The target is a DNA-binding transcriptional regulator from Clostridiaceae, with a helix-turn-helix domain of the XRE family. The sequence used here may be one domain of the protein.

Target sequence: MTIVAKNENLRAARLRSGMSIRMLSKTAGLSTATVSKIENKKSMPNPSTAKKICEALNSDFDNLFEITESGKGV

The binder is an antibody Fv, which starts as: VH: EVQLLESGGGLVQPGGSLRLSCAASGISISSNYRMYWVRQAPGKGLEWIGSIFGGGGGSTYYADSAKGRFTISRDNSKNTLYLQMNSLRAEDTAVYYCARDQPGGGIAMSLWGQGTLVTVSS VL: DIQMTQSPSSLSASVGDRVTITCQASESIDSFFLAWYQQKPGKAPKLLIYRASNLESGVPSRFSGSGSGTDFTLTISSLQPEDFATYYCQQRGVSPSYRYTFGGGTKVEIK

Structure prediction before any mutation:
Amino acid sequence: MTIVAKNENLRAARLRSGMSIRMLSKTAGLSTATVSKIENKKSMPNPSTAKKICEALNSDFDNLFEITESGKGV
Amino acid sequence: EVQLLESGGGLVQPGGSLRLSCAASGISISSNYRMYWVRQAPGKGLEWIGSIFGGGGGSTYYADSAKGRFTISRDNSKNTLYLQMNSLRAEDTAVYYCARDQPGGGIAMSLWGQGTLVTVSS
Amino acid sequence: DIQMTQSPSSLSASVGDRVTITCQASESIDSFFLAWYQQKPGKAPKLLIYRASNLESGVPSRFSGSGSGTDFTLTISSLQPEDFATYYCQQRGVSPSYRYTFGGGTKVEIK
Repeated sequence: MTIVAKNENLRAARLRSGMSIRMLSKTAGLSTATVSKIENKKSMPNPSTAKKICEALNSDFDNLFEITESGKGV
Repeated sequence: EVQLLESGGGLVQPGGSLRLSCAASGISISSNYRMYWVRQAPGKGLEWIGSIFGGGGGSTYYADSAKGRFTISRDNSKNTLYLQMNSLRAEDTAVYYCARDQPGGGIAMSLWGQGTLVTVSS
Repeated sequence: DIQMTQSPSSLSASVGDRVTITCQASESIDSFFLAWYQQKPGKAPKLLIYRASNLESGVPSRFSGSGSGTDFTLTISSLQPEDFATYYCQQRGVSPSYRYTFGGGTKVEIK
């Protein structure tokens, strides 16, 4: 099973929070590269990374991410 | 229209326990907003005690002064936030406020309750 | 933990005066994480400014915030009688601990 970002929802939540990629990175304790790649579907987060993003944006997992069986990013 | 109201304060002996409630009206506390507990000892400043994140998961975070003794929880069916306080000490005497973030993923405590007084004394 | 040091601890000023309150962080913080609150005696705190310089809705324009790094300032451009209160700065916590720190407060008294 693999975690995949709902990239439009993630971008919208970040923008509504008034956060640049840099600011979300600082809030979540992640690199800017990590956040950018996840938001643009270039990388699939592990569970702890997804949780850090959800906490930073104060948003539910199901709003920002989904779990797939195939392990392919869609 | 949106209101937070704390209750459950009172006099308790050292080593005792007390549960505070924060009833929300006009808004759901299970939404995507953080909720907070902040206390203020008589004549002193504000001290953050802990937070609970909105939405699923509901991660909690605590100040060192509260960790291991206090527990934050919520009951969605009653739209109520709780602070369970155990092993109370005299230095826990304070007015306890609940607070919520700004709407839309705020960055500050924009809505506050009126506070409830807890006195820990022999 | 980040310590927030406010100065002065108290001040007296006349109606119409320009009042400046400072808040110093023990380490550099992004202004995004800095807020100011007003508390009148017997009342809950009220948010004035978030992200160091953004006025909360309904806050009079005589209040302003500025600063970056370790040094932040709340300014009241023309003090009014209703501005008698204690003012607190606050640093918002980030991952992993999400710890919040308030300054010690600045009490403003009107002469």

The site spans helical residues, including Ser17, Met23, Lys26, Thr27 and Glu55, and loop residues such as Met19 and Asn58. Binder residues carry H: for the heavy chain or L: for the light, and target residues have no prefix. Numbering is sequential along each chain, not by an antibody scheme.

Every structure here, and every gain, loss or lack of change, is a computational estimate rather than a measurement. Each variant is made from the best design so far, the incumbent, and compared with it.

## Variant 1: CDR-H1 and CDR-L1

What happens when H:Arg34Pro is combined with L:Asp30Thr?

Result: the modelled interaction gets much weaker. In the starting design, H:Arg34 hydrogen-bonds to the Glu55 backbone, while L:Asp30 forms salt bridges with Arg22 and Lys26 and rests against Met23. Proline cannot donate that hydrogen bond and threonine has no charge, so either could be responsible. The variant has no reliable placement on the target.

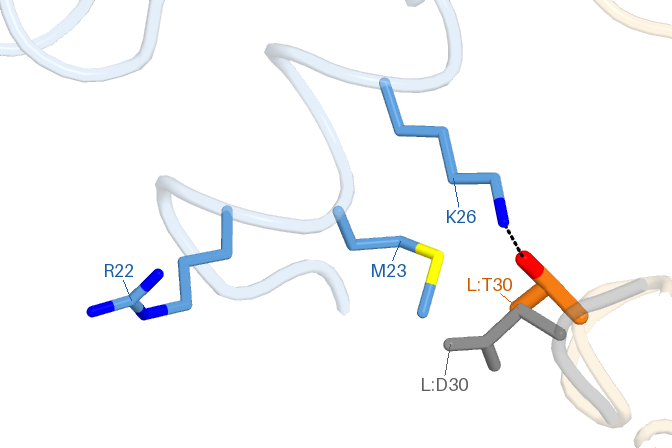
L:Asp30Thr near Arg22, Met23 and Lys26, with the old side chain gray, the new one orange and target residues blue. Only one of the repeated predictions is pictured each time, with dashes for its possible hydrogen bonds; the text counts only contacts that most of the models share.

## Variant 2: CDR-H1

How does H:Arg34Ser fare by itself?

Result: the modelled interaction weakens. Serine is probably too short to take over arginine's bond to the Glu55 backbone in this arrangement, although the predicted complex is too uncertain to show what it does instead.

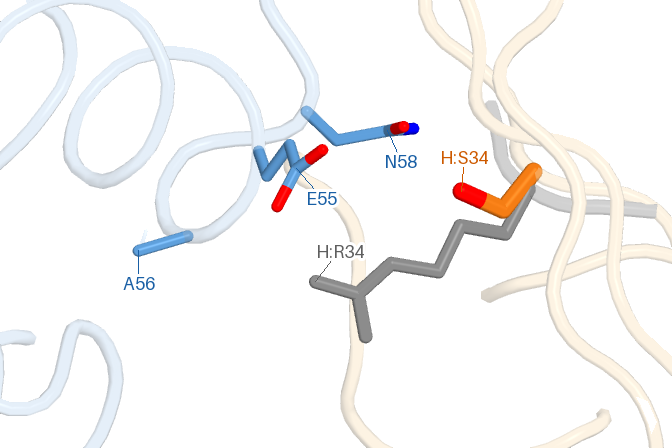
H:Arg34Ser laid onto the incumbent's pose, beside Glu55, Ala56 and Asn58.

## Variant 3: CDR-L3

Does removing a hydroxyl group, through L:Tyr98Phe, make a difference?

Result: it leaves the modelled interaction far weaker, with no dependable binding position. The tyrosine only grazes Thr27, Lys52, Glu55 and Ala56, so its contacts do not explain so large a loss. A polar group on the ring may matter here.

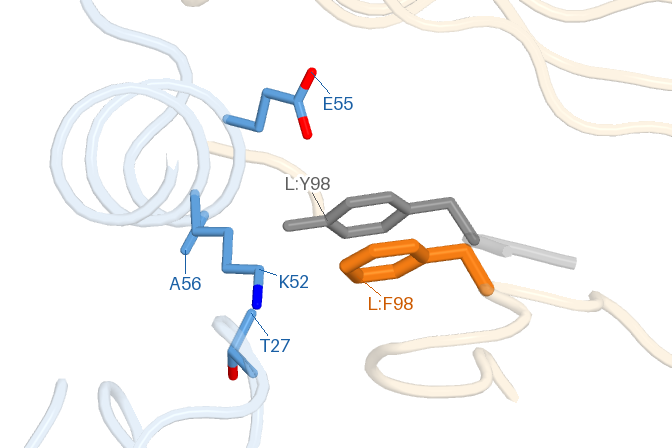
L:Tyr98Phe with Thr27, Lys52, Glu55 and Ala56.

## Variant 4: CDR-H2 and CDR-L3

What follows from H:Phe53Arg together with L:Val94Asn?

Result: a much weaker modelled interaction. H:Phe53 lies against Glu55, and L:Val94 against Thr27. Arginine might seem a natural partner for glutamate, but both substitutions replace a nonpolar contact surface with polar groups. Their effects cannot be separated, and the new contacts are uncertain.

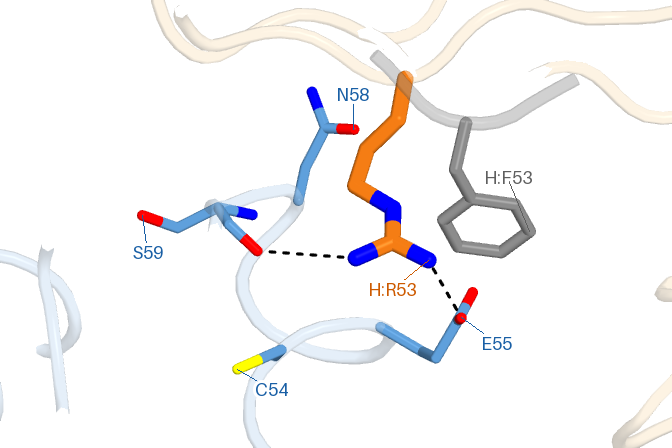
H:Phe53Arg near Cys54, Glu55, Asn58 and Ser59.

## Variant 5: CDR-L3

What does L:Val94Thr do?

Result: the modelled interaction stays about the same, and the incumbent is kept. Threonine retains valine's contact with Thr27 and also meets Lys26, while elsewhere H:Ser31 gains a hydrogen bond to Asp60. The two side chains share a compact, branched shape, which probably explains the tolerance.

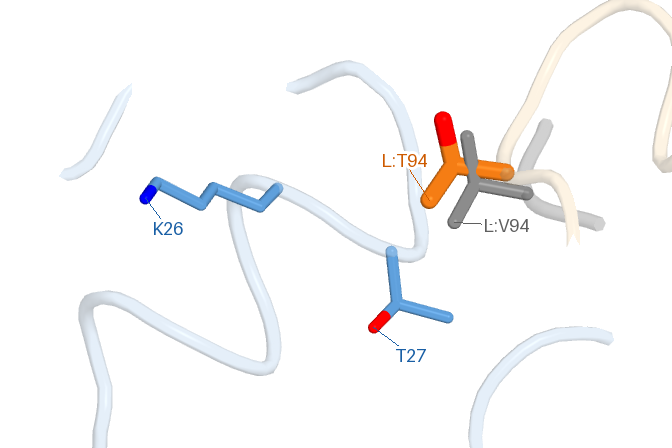
L:Val94Thr beside Lys26 and Thr27.

## Variant 6: CDR-H3 and CDR-L3

How does the design respond to H:Asp101Ala with L:Val94Ser?

Result: the modelled interaction weakens sharply. Serine lacks the branch that valine and threonine present to Thr27, and alanine removes a carboxylate at the fringe of Asn58. Either loss could matter, and no trustworthy arrangement of the complex emerges.

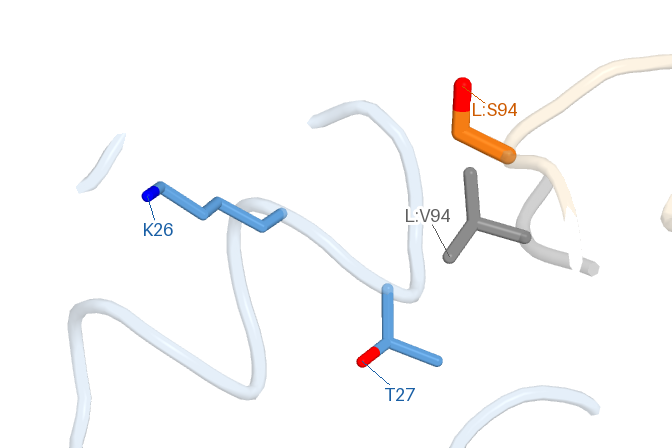
L:Val94Ser laid onto the incumbent's pose, near Lys26 and Thr27.

## Variant 7: CDR-H2 and CDR-L3

Where do H:Phe53Tyr and L:Arg92Ser take the design?

Result: to a far weaker modelled interaction. The ring lying against Glu55 acquires a hydroxyl, and a long, charged side chain that only brushes Met19 and Ala56 is cut short. With the variant's placement in doubt, the contacts cannot tell us which does the harm.

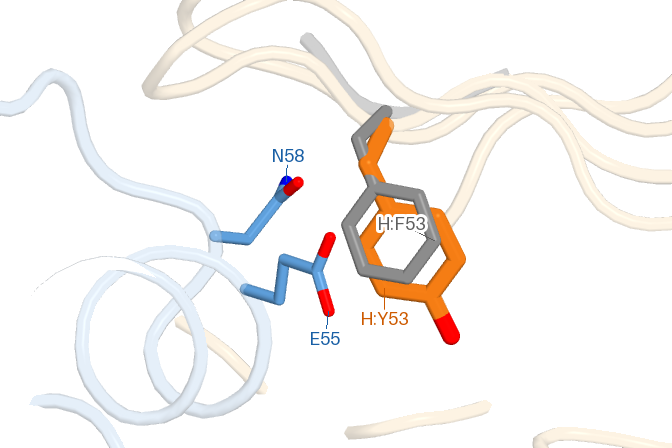
H:Phe53Tyr laid onto the incumbent's pose, next to Glu55 and Asn58.

## Variant 8: CDR-L1

What is the effect of lengthening an acidic side chain with L:Asp30Glu?

Result: the modelled interaction gets stronger, and this variant becomes the incumbent. Glutamate preserves the salt bridges to Arg22 and Lys26 and the contact with Met23, and now also lies along Lys26. Its extra methylene appears to add packing without giving up the charge that suits this basic patch.

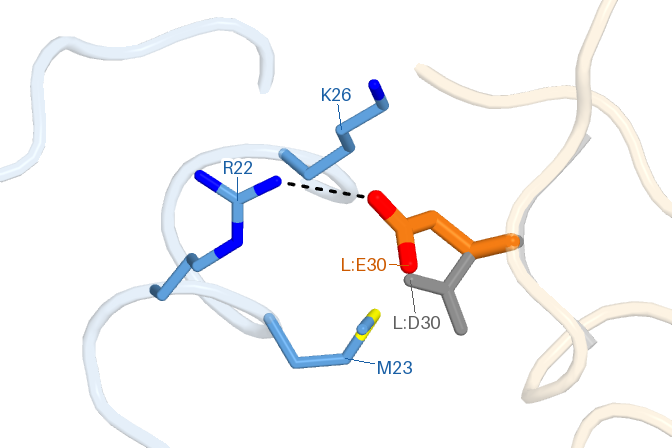
L:Asp30Glu with Arg22, Met23 and Lys26.

## Variant 9: CDR-L3

How is L:Tyr98His received in this design?

Result: the modelled interaction becomes much weaker. In the current incumbent, the tyrosine hydrogen-bonds to the Thr27 backbone. The shorter histidine loses that bond and scarcely reaches Thr27 and Glu55, which suggests that it falls short of the target in this pose.

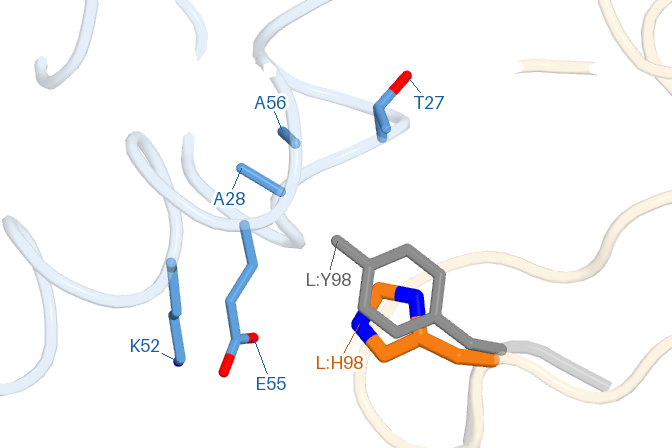
L:Tyr98His among Thr27, Ala28, Lys52, Glu55 and Ala56.

## Variant 10: CDR-H2 and CDR-H3

What happens when two glycines gain side chains, through H:Gly55His and H:Gly104Gln?

Result: the modelled interaction is weaker. H:Gly55 only skirts the target, whereas histidine sits against Asn58, Ser59 and Asp60 and hydrogen-bonds to Asp60. H:Gln104 stays peripheral, brushing Arg16 instead of Ser17. The added contacts do not explain the decline; one or both loops may need glycine's backbone freedom.

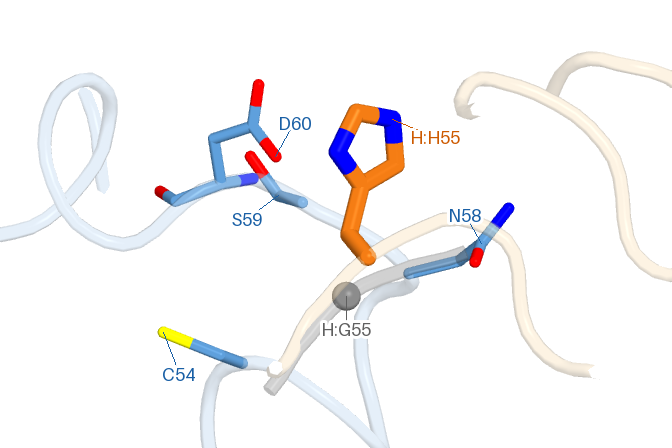
H:Gly55His near Cys54, Asn58, Ser59 and Asp60.

## Variant 11: CDR-H3

What comes of H:Asp101Phe?

Result: a large weakening of the modelled interaction. The incumbent's aspartate hydrogen-bonds to Asn58, while phenylalanine merely leans on it. The likely cost is covering a polar amide with a ring that cannot satisfy it.

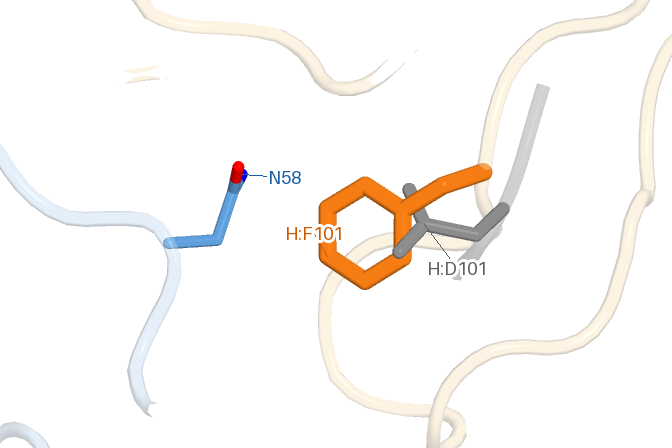
H:Asp101Phe beside Asn58.

## Variant 12: CDR-H1 and CDR-L3

What if H:Arg34Ser and L:Tyr98His are made together?

Result: the modelled interaction strengthens, and both substitutions pass into the new incumbent. The binder shifts on the target. H:Arg34 had been hydrogen-bonding to the Glu55 backbone and Asn58; serine bonds to Asn58 and nestles against it. L:His98 trades tyrosine's bond to the Thr27 backbone for close contact with Thr27, Glu55 and Ala56.

H:Tyr36 also gains a hydrogen bond to Asn58, and H:Phe53 extends over Asn58 and Ser59. In exchange, H:Ser59 loses its bond to Glu55, L:Glu30 its salt bridge to Arg22, and L:Phe33 its contact with Met23.

Each substitution alone was unfavorable, although the serine was tested before L:Glu30 arrived. Shortening both side chains plausibly lets the binder settle in a way that neither allows separately.

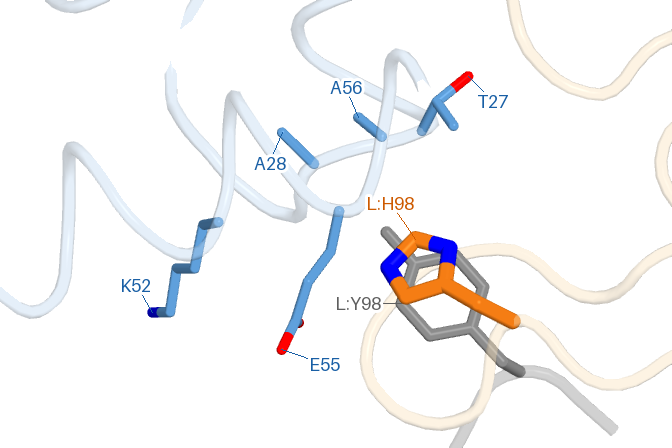
L:Tyr98His with Thr27, Ala28, Lys52, Glu55 and Ala56.

## Variant 13: CDR-H3 and CDR-L3

How do H:Gly106Gln and L:Arg92Lys work out?

Result: the modelled interaction gets far weaker. L:Arg92 now hydrogen-bonds to the backbone of Glu55 and Ala56, but lysine only grazes Thr27. Glutamine, replacing a glycine that hardly meets Leu57 and Asn58, bonds to the Glu55 backbone and presses on Asn58.

The binder moves again. H:Ser59 gains bonds to Lys51 and Glu55, and H:Asp101 to Asn58, but H:Ser34, H:Tyr36 and H:Phe53 lose contacts with Asn58. Crowding by glutamine, loss of arginine's forked hydrogen-bonding group, or both may be responsible.

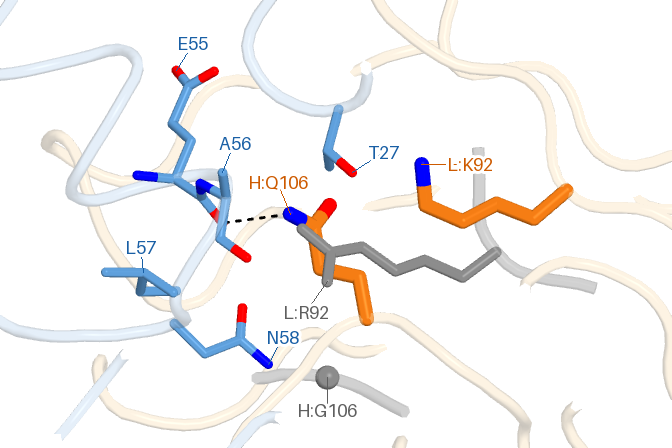
H:Gly106Gln and L:Arg92Lys with Thr27, Glu55, Ala56, Leu57 and Asn58.

## Variant 14: CDR-H3 and CDR-L3

What do H:Pro103Tyr and L:His98Met bring?

Result: the modelled interaction loses strength. Tyrosine, like proline, stays at the margin of Arg16 and Ser17. Methionine keeps histidine's contact with Glu55 but gives up Thr27 and Ala56. H:Ile107 also comes away from Ser17, and L:Glu30 from Met23. The fit seems looser, though neither substitution can be singled out.

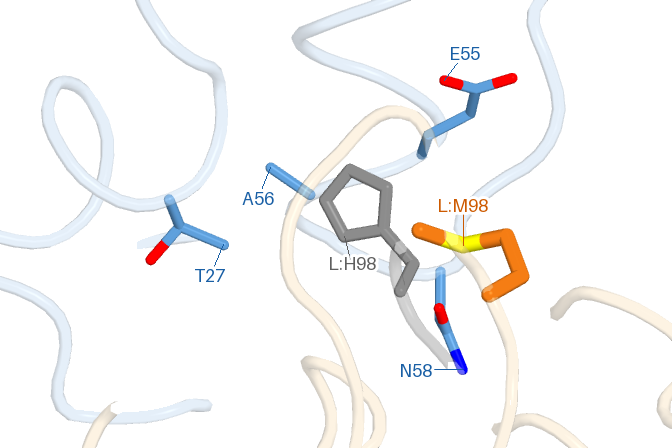
L:His98Met near Thr27, Glu55, Ala56 and Asn58.

## Variant 15: CDR-H2

How does H:Phe53Tyr behave on its own?

Result: the modelled interaction gets weaker. Both rings cover Glu55, Asn58 and Ser59, but H:Ser34 loses its snug contact with Asn58 and switches its hydrogen bond from that side chain to the backbone. The hydroxyl seems to disturb its neighbors without gaining a bond to the target.

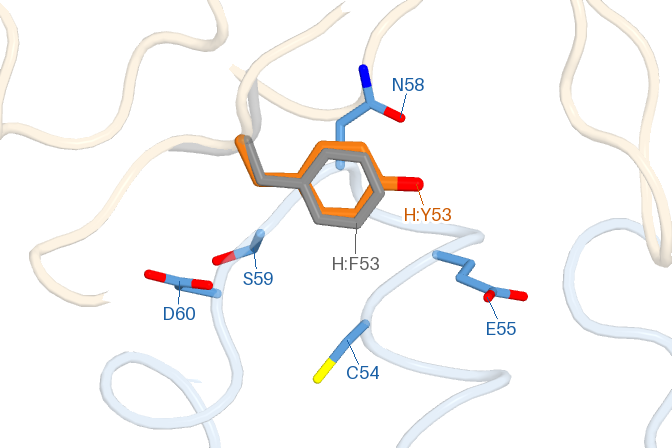
H:Phe53Tyr with Cys54, Glu55, Asn58, Ser59 and Asp60.

## Variant 16: CDR-L3

What does a negative charge do when introduced by L:Val94Glu?

Result: it greatly weakens the modelled interaction. Valine rests on Thr27, whereas glutamate only skims Lys26 and Thr27 and forms no salt bridge. Neighboring L:Ser95 loses a hydrogen bond to the Ala28 backbone, and H:Ser34 again slips to the backbone of Asn58. The nearby lysine apparently cannot compensate for the loss of a compact fit.

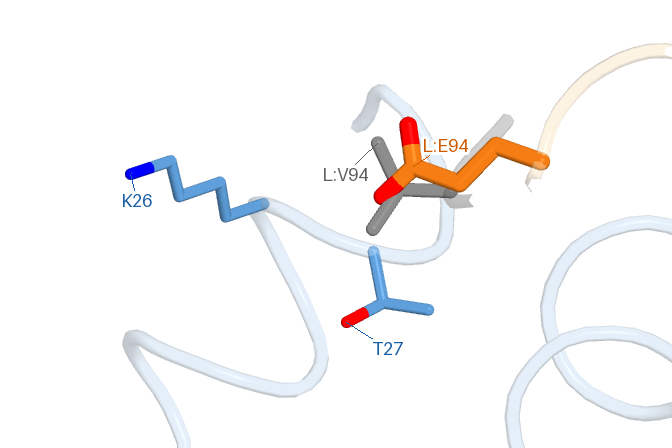
L:Val94Glu beside Lys26 and Thr27.

## The best design

Variant 12 is the best overall, carrying L:Asp30Glu, H:Arg34Ser and L:Tyr98His. Its modelled interaction is much stronger than that of the starting design, and its interface is predicted with confidence.

Final sequence: VH: EVQLLESGGGLVQPGGSLRLSCAASGISISSNYSMYWVRQAPGKGLEWIGSIFGGGGGSTYYADSAKGRFTISRDNSKNTLYLQMNSLRAEDTAVYYCARDQPGGGIAMSLWGQGTLVTVSS VL: DIQMTQSPSSLSASVGDRVTITCQASESIESFFLAWYQQKPGKAPKLLIYRASNLESGVPSRFSGSGSGTDFTLTISSLQPEDFATYYCQQRGVSPSHRYTFGGGTKVEIK

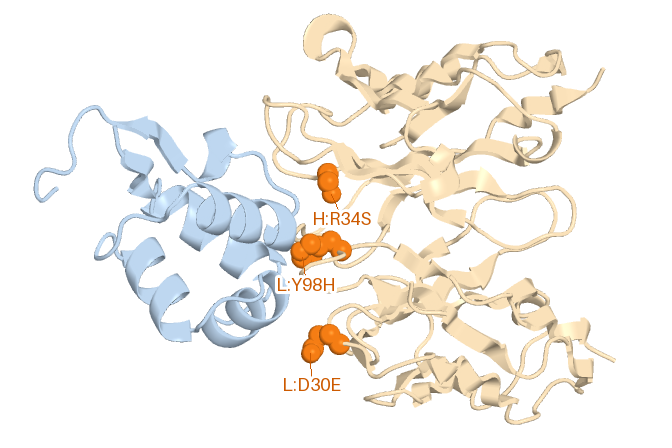
The whole final complex, with the target pale blue, the binder pale orange and side chains that differ from the start as orange spheres.

## What the target wants

Around Met19, Met23 and Lys26, the predictions favor an acidic side chain at L:30, with glutamate preferred to aspartate, beside the nonpolar rings of L:Phe32 and L:Phe33. At Thr27 and Ala28, they favor a compact, branched residue at L:94, valine or threonine, next to the backbone-bonding L:Ser95.

On the other side of the site, Asn58 takes hydrogen bonds from H:Ser34, H:Tyr36 and L:Tyr100, with H:Phe53 lying alongside. The glycine-rich CDR-H2 bonds to Asn58 and Asp60, largely through its backbone. L:Arg92 holds the backbone of Glu55 and Ala56, and L:His98 fits against these residues and Thr27. Serine at H:34 and histidine at L:98 are favored only as a pair.

The predictions argue against glutamate at L:94, tyrosine at H:53 and phenylalanine at H:101 or L:98. Enlarging the heavy-chain loop glycines also looks unfavorable, even when it adds contacts, although this was tested only in double substitutions.